A phenylalanine on a loop between helices marks the binding site on this target, a phosphopantetheine-binding protein from an unclassified Nocardia (the sequence may be just one domain). The binder is a nanobody, numbered sequentially along its chain. All structures and binding effects described here come from computation rather than measurement.

Target sequence: MTATTTKVASYITSSFARDLVGTELPGDADLHAMGIVNSLGLVRLVSWVGQEFDIPVAELDFTPDQFHTVDRIVEFIRIHTDRRP

Starting nanobody: QVQLVESGGGLVQAGGSLRLSCAASGFLDAILAMRWYRQAPGKEREWVAAIVVLNDRTYYADSVKGRFTISRDNAKNTVYLQMNSLKPEDTAVYYCNVLQILPDWSRVQYWGQGTQVTVSA

A model of the two together, with the target as the first chain:
């Protein structure tokens, strides 16, 4: 589990699913379908990702699908912080 | 569901300043960002600046960086664009935009009617 994965999963469990604190949230668990993150929660999550990883989320034309799972969020972060040519 | 009314546009000489305002009303739940766009005659609408509502983090297009400042009222329903060191190239209709997340996680954008900014040489 990468440091980014751990940071994202920990934020989600502590912010939206405190009953899962101390257990591993599967990286493919659908946060919307499971009822863990509602629309206000997605605003909080996207805002946190932008701040924590210095990503201009307010300017980007992201799709909500990119935030359905921890794995997809981590991929979103990788894409927007990858500096390799 | 969200109504946006821009104000503050006008005619100004190059080097001058203007402050635009955008008042938002209606159903304001789950707003992610408030943004400014502009459209010059014969050109496509372009993004200018954005602010994330929850944490006030700001972003700017390169063409305005250092000259324009986006901010919000503490009441959180009004966004501003302070425009300094204006150039003729800044001449455009300026539009307020709001990005909202609906319960099904879809993205919805709302637009104001725009306010004209004209910068004379």
């Amino acid at each position: 589990m990468t440091a980014t994965t751990t940071k994202v999963a920990s934020y989600i469990t502590s912010s939206f699913a405190r009953d899962l604190v101390g257990t591993e949230l599967p990286g493919d668990a659908d946060l919307h379908a499971m009822g863990i993150v509602n629309s206000l929660g997605l605003v909080r999550l996207v805002s946190w990702v932008g701040q924590e990883f210095d990503i201009p989320v307010a300017e980007l034309d992201f799709t909500p699908d990119q935030f359905h799972t921890v794995d997809r969020i981590v991929e979103f972060i990788r894409i927007h912080t990858d500096r390799r040519p | 569901q969200v109504q946006l009314v821009e104000s503050g546009g006008g005619l100004v000489q190059a080097g001058g300043s203007l402050r635009l305002s955008c008042a938002a009303s209606g159903f304001l739940d789950a707003i992610l960002a408030m943004r400014w766009y502009r459209q010059a005659p014969g050109k496509e609408r372009e993004w200018v600046a954005a602010i994330v509502v929850l944490n006030d983090r700001t972003y700017y297009a390169d063409s305005v960086k250092g000259r324009f400042t986006i901010s919000r009222d503490n009441a959180k329903n009004t966004v501003y664009l302070q425009m300094n060191s204006l150039k003729p190239e800044d001449t455009a209709v300026y539009y307020c935009n709001v990005l909202q997340i609906l319960p099904d996680w879809s993205r919805v954008q709302y637009w104001g009617q725009g306010t004209q900014v004209t910068v004379s040489a």

That phenylalanine is target Phe62, which initially touches binder Leu32 and Arg107. The nanobody's CDR3 reaches across target His32 to Val43 and Phe62 to His68, while CDR2 lies along target Val43 to Ala58. Each design adds one mutation to the incumbent, the best design so far.

What is the verdict on I31T? It is predicted to be detrimental, so the starting design stays. This CDR1 position only grazes target Val43, as isoleucine or threonine. Other contacts fall away, however: binder Ala30 with target Ser39, binder Leu32 with target Val43, and binder Arg107 with target Pro64. A larger hydrophobic side chain may help hold the loop in place.

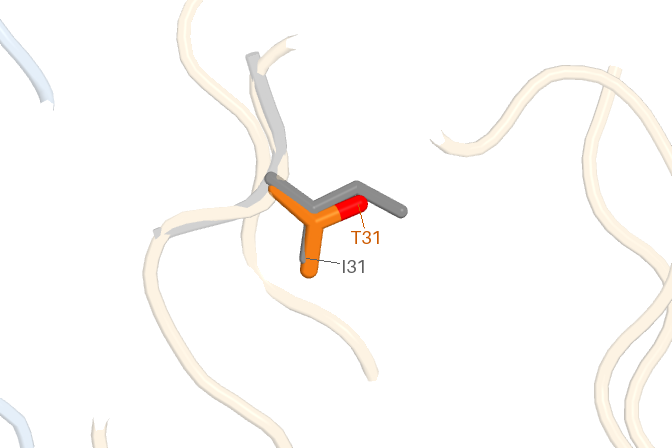
Close-up of I31T, with the old side chain gray and the new one orange; target residues, blue in these close-ups, are too distant to appear here. In every panel, a dashed line is a polar contact in that particular model; the description keeps to bonds found in a majority of the models.

If R107M is made, is the result a stronger or weaker binder? Stronger, by prediction, and it becomes the incumbent. The CDR3 arginine forms a salt bridge with target Asp61, hydrogen-bonds to the Phe62 backbone and rests against Phe62 and Pro64. Methionine gives up the polar bonds, keeps the packing and adds target Thr63. Perhaps those bonds do not repay the cost of holding a charge against a largely nonpolar patch.

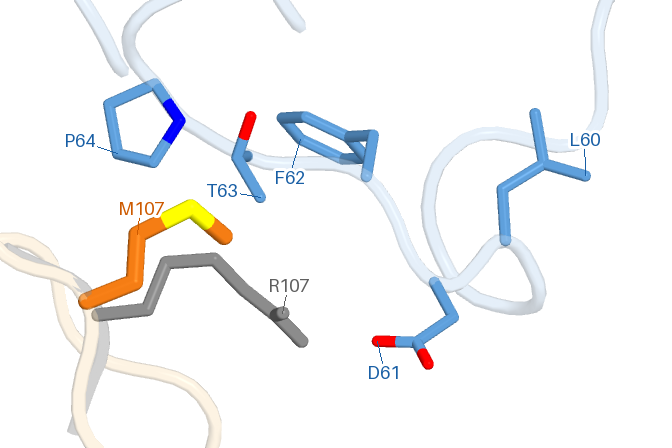
R107M beside target Asp61, Phe62, Thr63 and Pro64.

What happens to binding in the L32V variant? It is predicted to fall, and the incumbent stands. In CDR1, leucine packs against target Val46 and Phe62, whereas valine merely brushes Val43 and Val46. Being a carbon shorter, it probably cannot reach far enough into this hydrophobic surface.

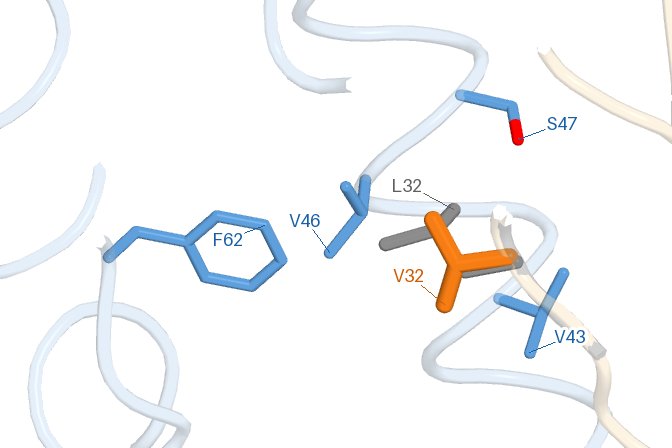
L32V with target Val43, Val46 and Phe62.

Does A33F turn this into a better or a worse binder? A better one in the model, so it is carried forward. The CDR1 alanine touches only target Ala58, while phenylalanine also meets Val57 and Phe62. Neighbouring binder Leu32 trades target Phe62 for Val43. The ring appears to fill a nonpolar space that alanine leaves open.

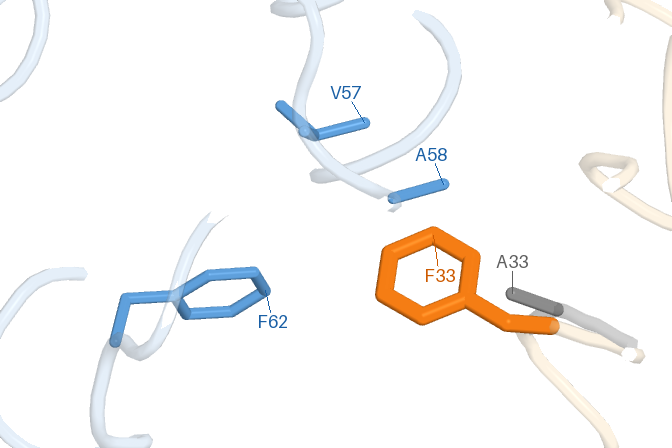
A33F with target Val57, Ala58 and Phe62.

Is there any binding benefit from M107S? Neither benefit nor harm is predicted, and methionine stays. Serine keeps target Pro64 but loses Phe62, which binder Leu32 picks up, and CDR2 gains contacts with target Ser47. Since so small a residue suffices, the earlier gain may owe more to removing arginine than to methionine's packing.

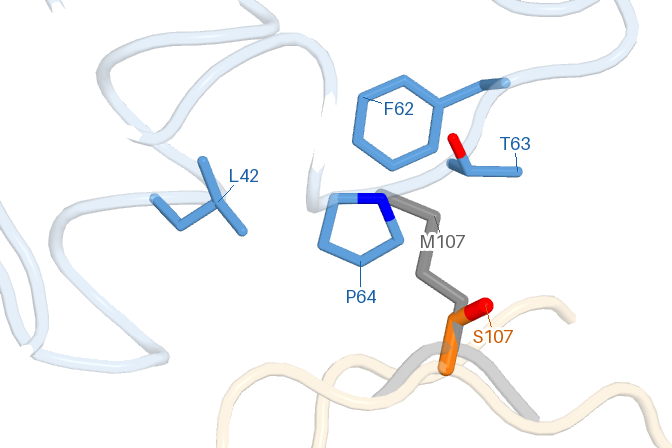
M107S near target Phe62, Thr63 and Pro64.

And the verdict on I101T? It is predicted to be strongly detrimental and is dropped. Isoleucine in CDR3 packs against target Ser39, Leu42 and Val43. Threonine still touches the latter pair and hydrogen-bonds to the Ser39 backbone, but binder Ala30 loses target Ser39 and binder Trp105 loses target Pro64. The new bond, and small gains elsewhere, seem poor compensation for less hydrophobic cover on this helix.

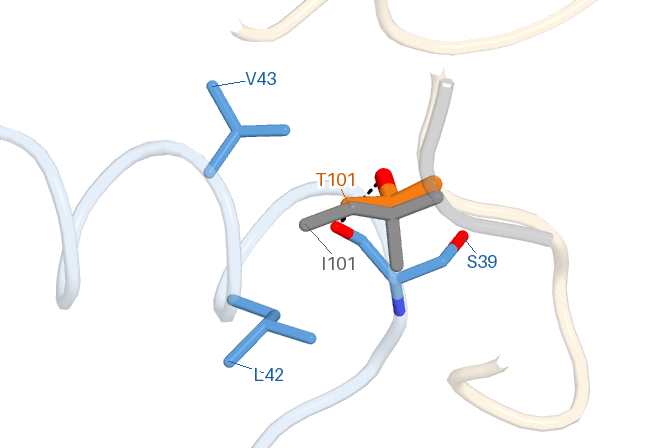
I101T against target Ser39, Leu42 and Val43.

Would F33S give a stronger or weaker binder? A much weaker one is predicted, so phenylalanine stays. Serine retains only target Ala58, leaving Val57 and Phe62. Binder Leu32 shifts back from target Val43 to Phe62, but apparently cannot stand in for the ring.

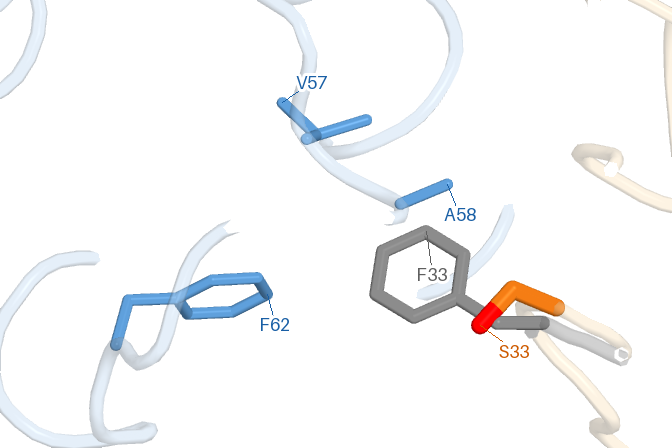
F33S with target Val57, Ala58 and Phe62.

What happens to binding with S106N? It likely stays put, as does the incumbent. The CDR3 serine barely reaches target Pro64, and asparagine makes no lasting contact. CDR2 gains contacts with target Ser47, to no clear effect. Position 106 seems peripheral to the interface.

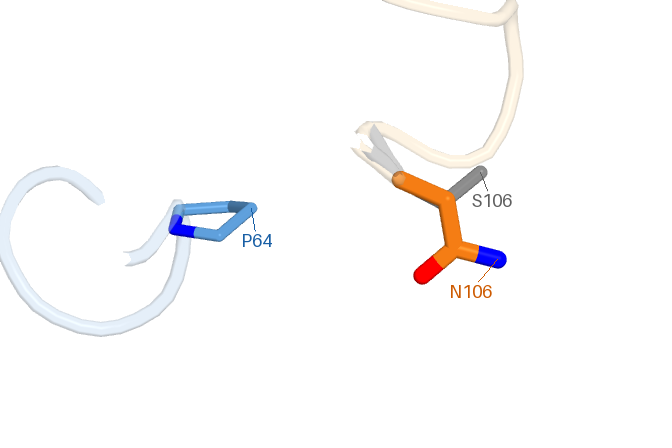
S106N near target Pro64.

Does F33N make a better or a worse binder? A far worse one, as modelled, and it is discarded. Asparagine is larger than serine, yet it too holds only target Ala58, with binder Leu32 taking up target Phe62. A polar amide is probably a poor partner for the hydrocarbon side chains here.

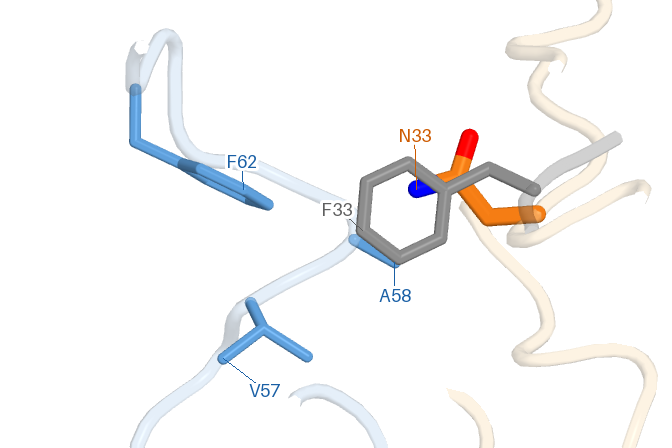
F33N with target Val57, Ala58 and Phe62.

Does L54Y bring any benefit? The prediction shows no gain and no loss, so leucine remains. Both residues pack from CDR2 against target Arg44 and Ser47, and tyrosine adds a hydrogen bond to Arg44. Such a bond may be worth little if water can satisfy the same groups.

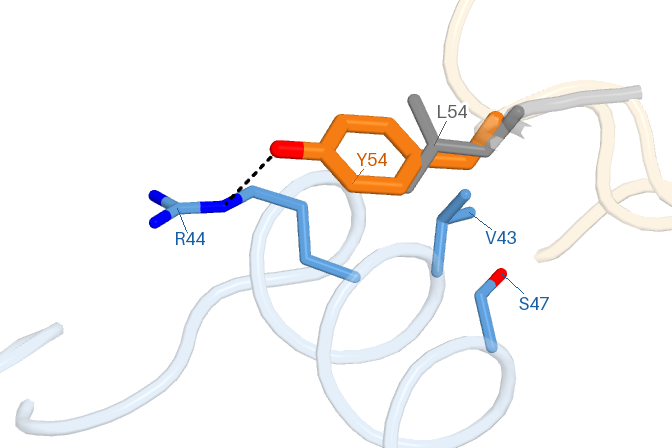
L54Y beside target Val43, Arg44 and Ser47.

What is the verdict on P103I? Neutral in the model, leaving the incumbent in place. Proline and isoleucine alike only skim target His32 and Ser39. CDR3 apparently does not depend on proline's rigidity at this point.

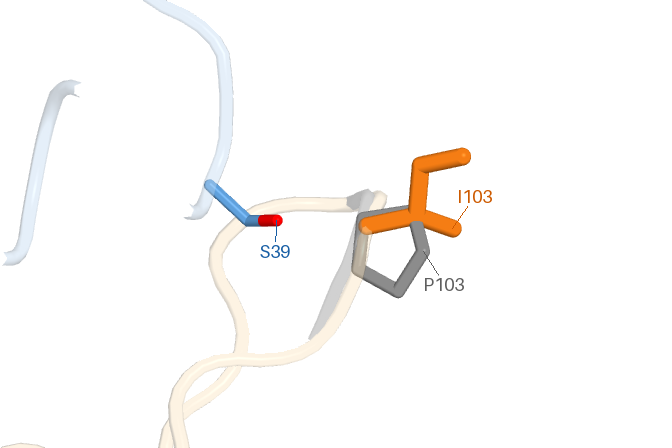
P103I near target Ser39.

If F33Y is made, is binding stronger or weaker? It is predicted to be much weaker, and phenylalanine is kept. Tyrosine preserves the packing on target Val57, Ala58 and Phe62 and even hydrogen-bonds to the Val57 backbone, so the contacts alone do not explain the drop. The added hydroxyl may crowd a snug site, or cost more to strip of water than its bond returns.

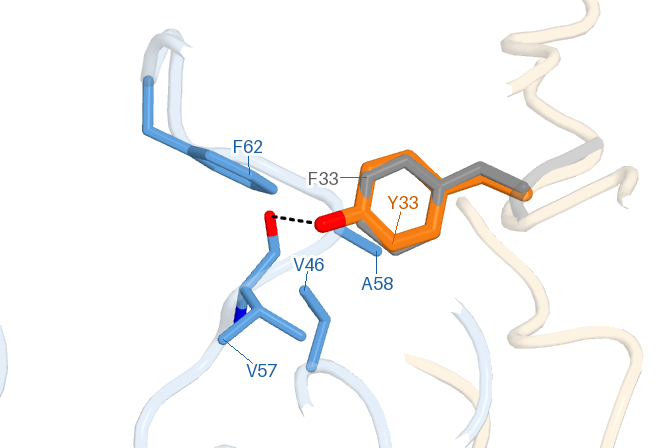
F33Y among target Val46, Val57, Ala58 and Phe62.

What happens to binding in the F33G variant? It is expected to fall sharply, so the incumbent holds. With no side chain, glycine hardly touches target Ala58 and leaves Val57 and Phe62 altogether. Binder Tyr59 also loses target Ala58. An unfilled space is the likely cause, perhaps with a looser CDR1.

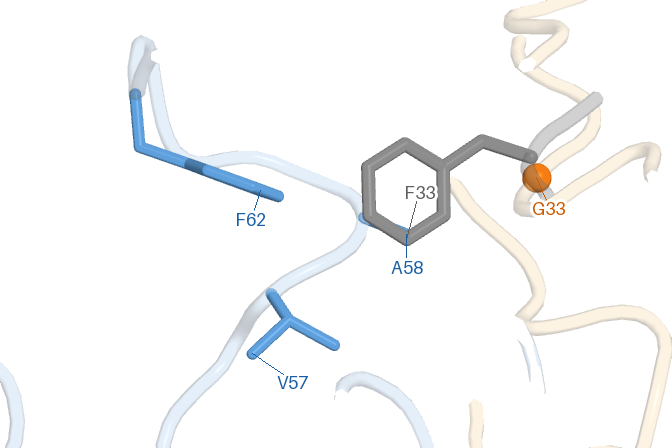
F33G with target Val57, Ala58 and Phe62.

Does R35Y yield a better or a worse binder? A better one by prediction, and it takes over as incumbent. At this CDR1 position, both arginine and tyrosine hydrogen-bond to the backbone of target Ala58, but tyrosine also packs against that residue. Binder Tyr59 gains contact with target Glu59, while binder Ala50 loses target Ala58. Keeping the bond while adding a ring and shedding a charge plausibly suits this nonpolar spot.

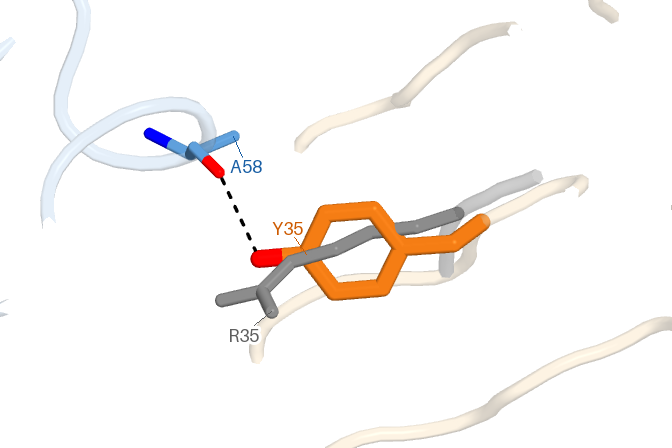
R35Y beside target Ala58.

Is anything gained from I31L? No benefit is predicted, and no harm, so isoleucine stays. Leucine has the same faint contact with target Val43. Set beside the threonine result, this suggests that hydrophobic bulk matters at position 31 more than exact shape.

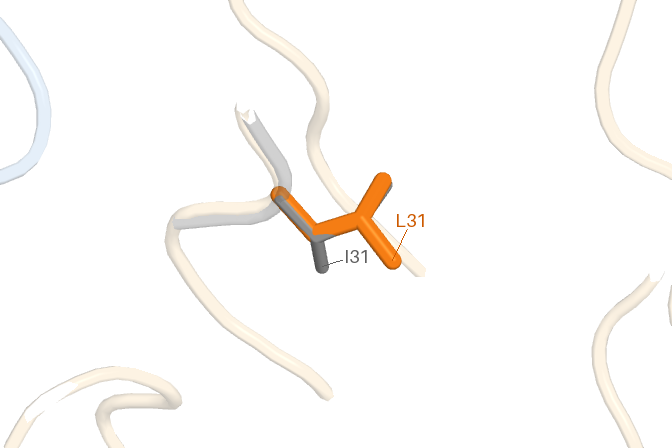
I31L, with no target residue near enough to be drawn.

And the verdict on P103H? It is computed to be neutral and is not adopted. In this comparison, proline and histidine both hydrogen-bond to target His32 through their backbone. A main-chain contact can survive a change of side chain, which fits the tolerance for isoleucine too.

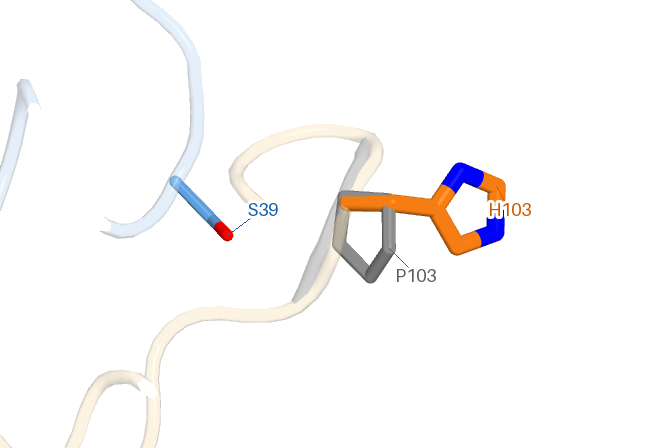
P103H near target Ser39.

Would L54M make binding stronger or weaker? Neither, according to the prediction, and the incumbent is unchanged. Flexible methionine keeps target Arg44 and Ser47 and also reaches Val43. Leucine, tyrosine and methionine fare alike, suggesting room for various sizeable side chains.

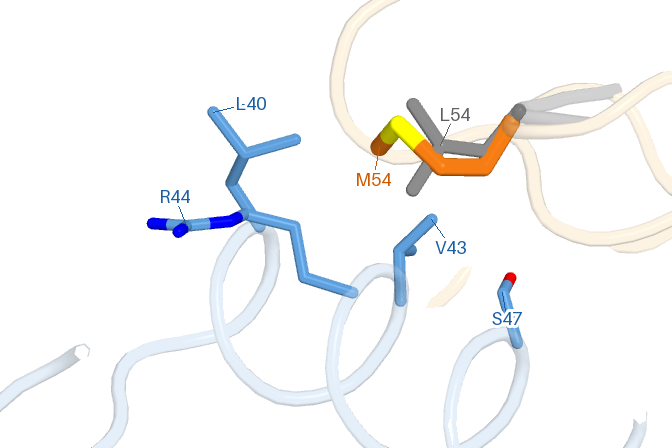
L54M beside target Leu40, Val43, Arg44 and Ser47.

What happens to binding with R57A? It likely stays about level, and arginine is retained. The CDR2 arginine packs on target Gln51 and forms a salt bridge with target Asp54. Alanine loses both, and binder Asn55 loses its hydrogen bond to Gln51. These polar contacts probably add little over what water offers.

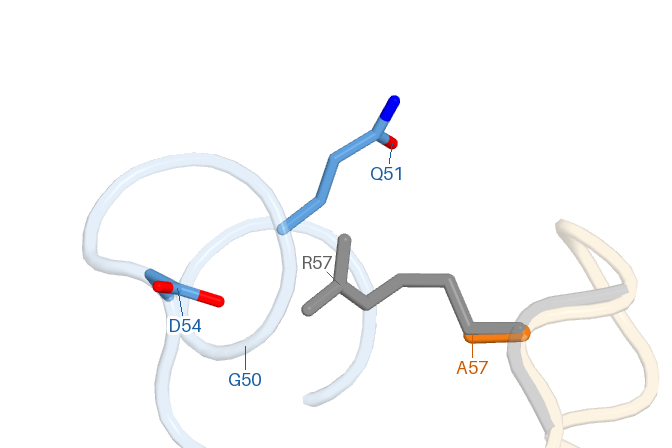
R57A near target Gly50, Gln51 and Asp54.

Does I101W make for a better or a worse binder? A far worse one is predicted, so isoleucine stays. Tryptophan keeps target Leu42 and Val43, loses Ser39 and extends to Phe62 and Pro64. Meanwhile binder Met107 loses target Phe62, and binder Pro103 loses its backbone bond to target His32. The large ring seems to displace its CDR3 neighbours, so this site appears to select for size as well as hydrophobicity.

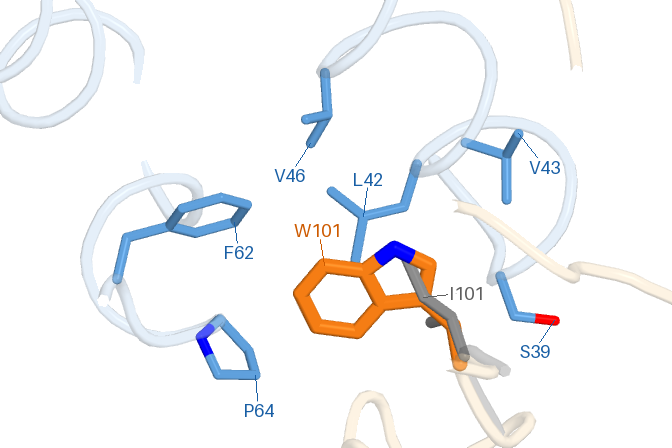
I101W among target Ser39, Leu42, Val43, Phe62 and Pro64.

The best design overall carries R107M, A33F and R35Y. It is predicted to bind far better than the start, with a confidently modelled interface.

Final nanobody: QVQLVESGGGLVQAGGSLRLSCAASGFLDAILFMYWYRQAPGKEREWVAAIVVLNDRTYYADSVKGRFTISRDNAKNTVYLQMNSLKPEDTAVYYCNVLQILPDWSMVQYWGQGTQVTVSA

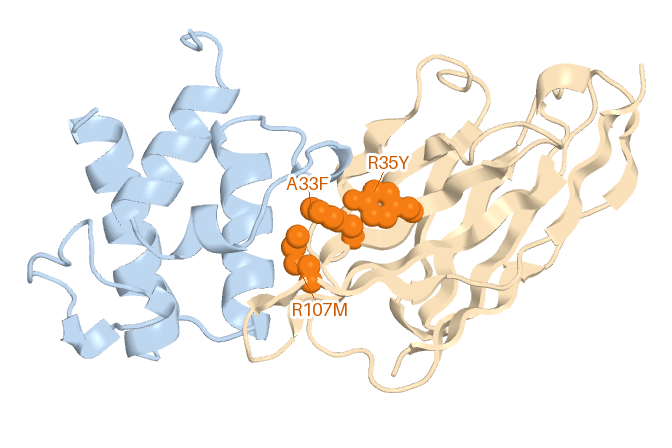
The final complex, with the target pale blue, the binder pale orange and side chains that differ from the start as orange spheres.

The predictions favor a closely fitted hydrophobic core. They call for phenylalanine at binder position 33 against target Val57, Ala58 and Phe62, isoleucine at 101 against target Ser39, Leu42 and Val43, and leucine's reach at 32 toward target Val43 and Val46. Tyrosine at 35 suits target Ala58, an uncharged residue is preferred at 107, and isoleucine or leucine serves at 31. Binder Trp105 lies against target His32, Val37, Leu42, Pro64, Phe67 and His68, though its contribution is untested. Binder positions 54, 57, 103 and 106 tolerate the substitutions tried.

The predictions argue against small or polar residues at 33, including tyrosine, against shortening Leu32, against threonine at 31, and against either threonine or tryptophan at 101. On this target they reward well-sized nonpolar packing more than extra hydrogen bonds or salt bridges.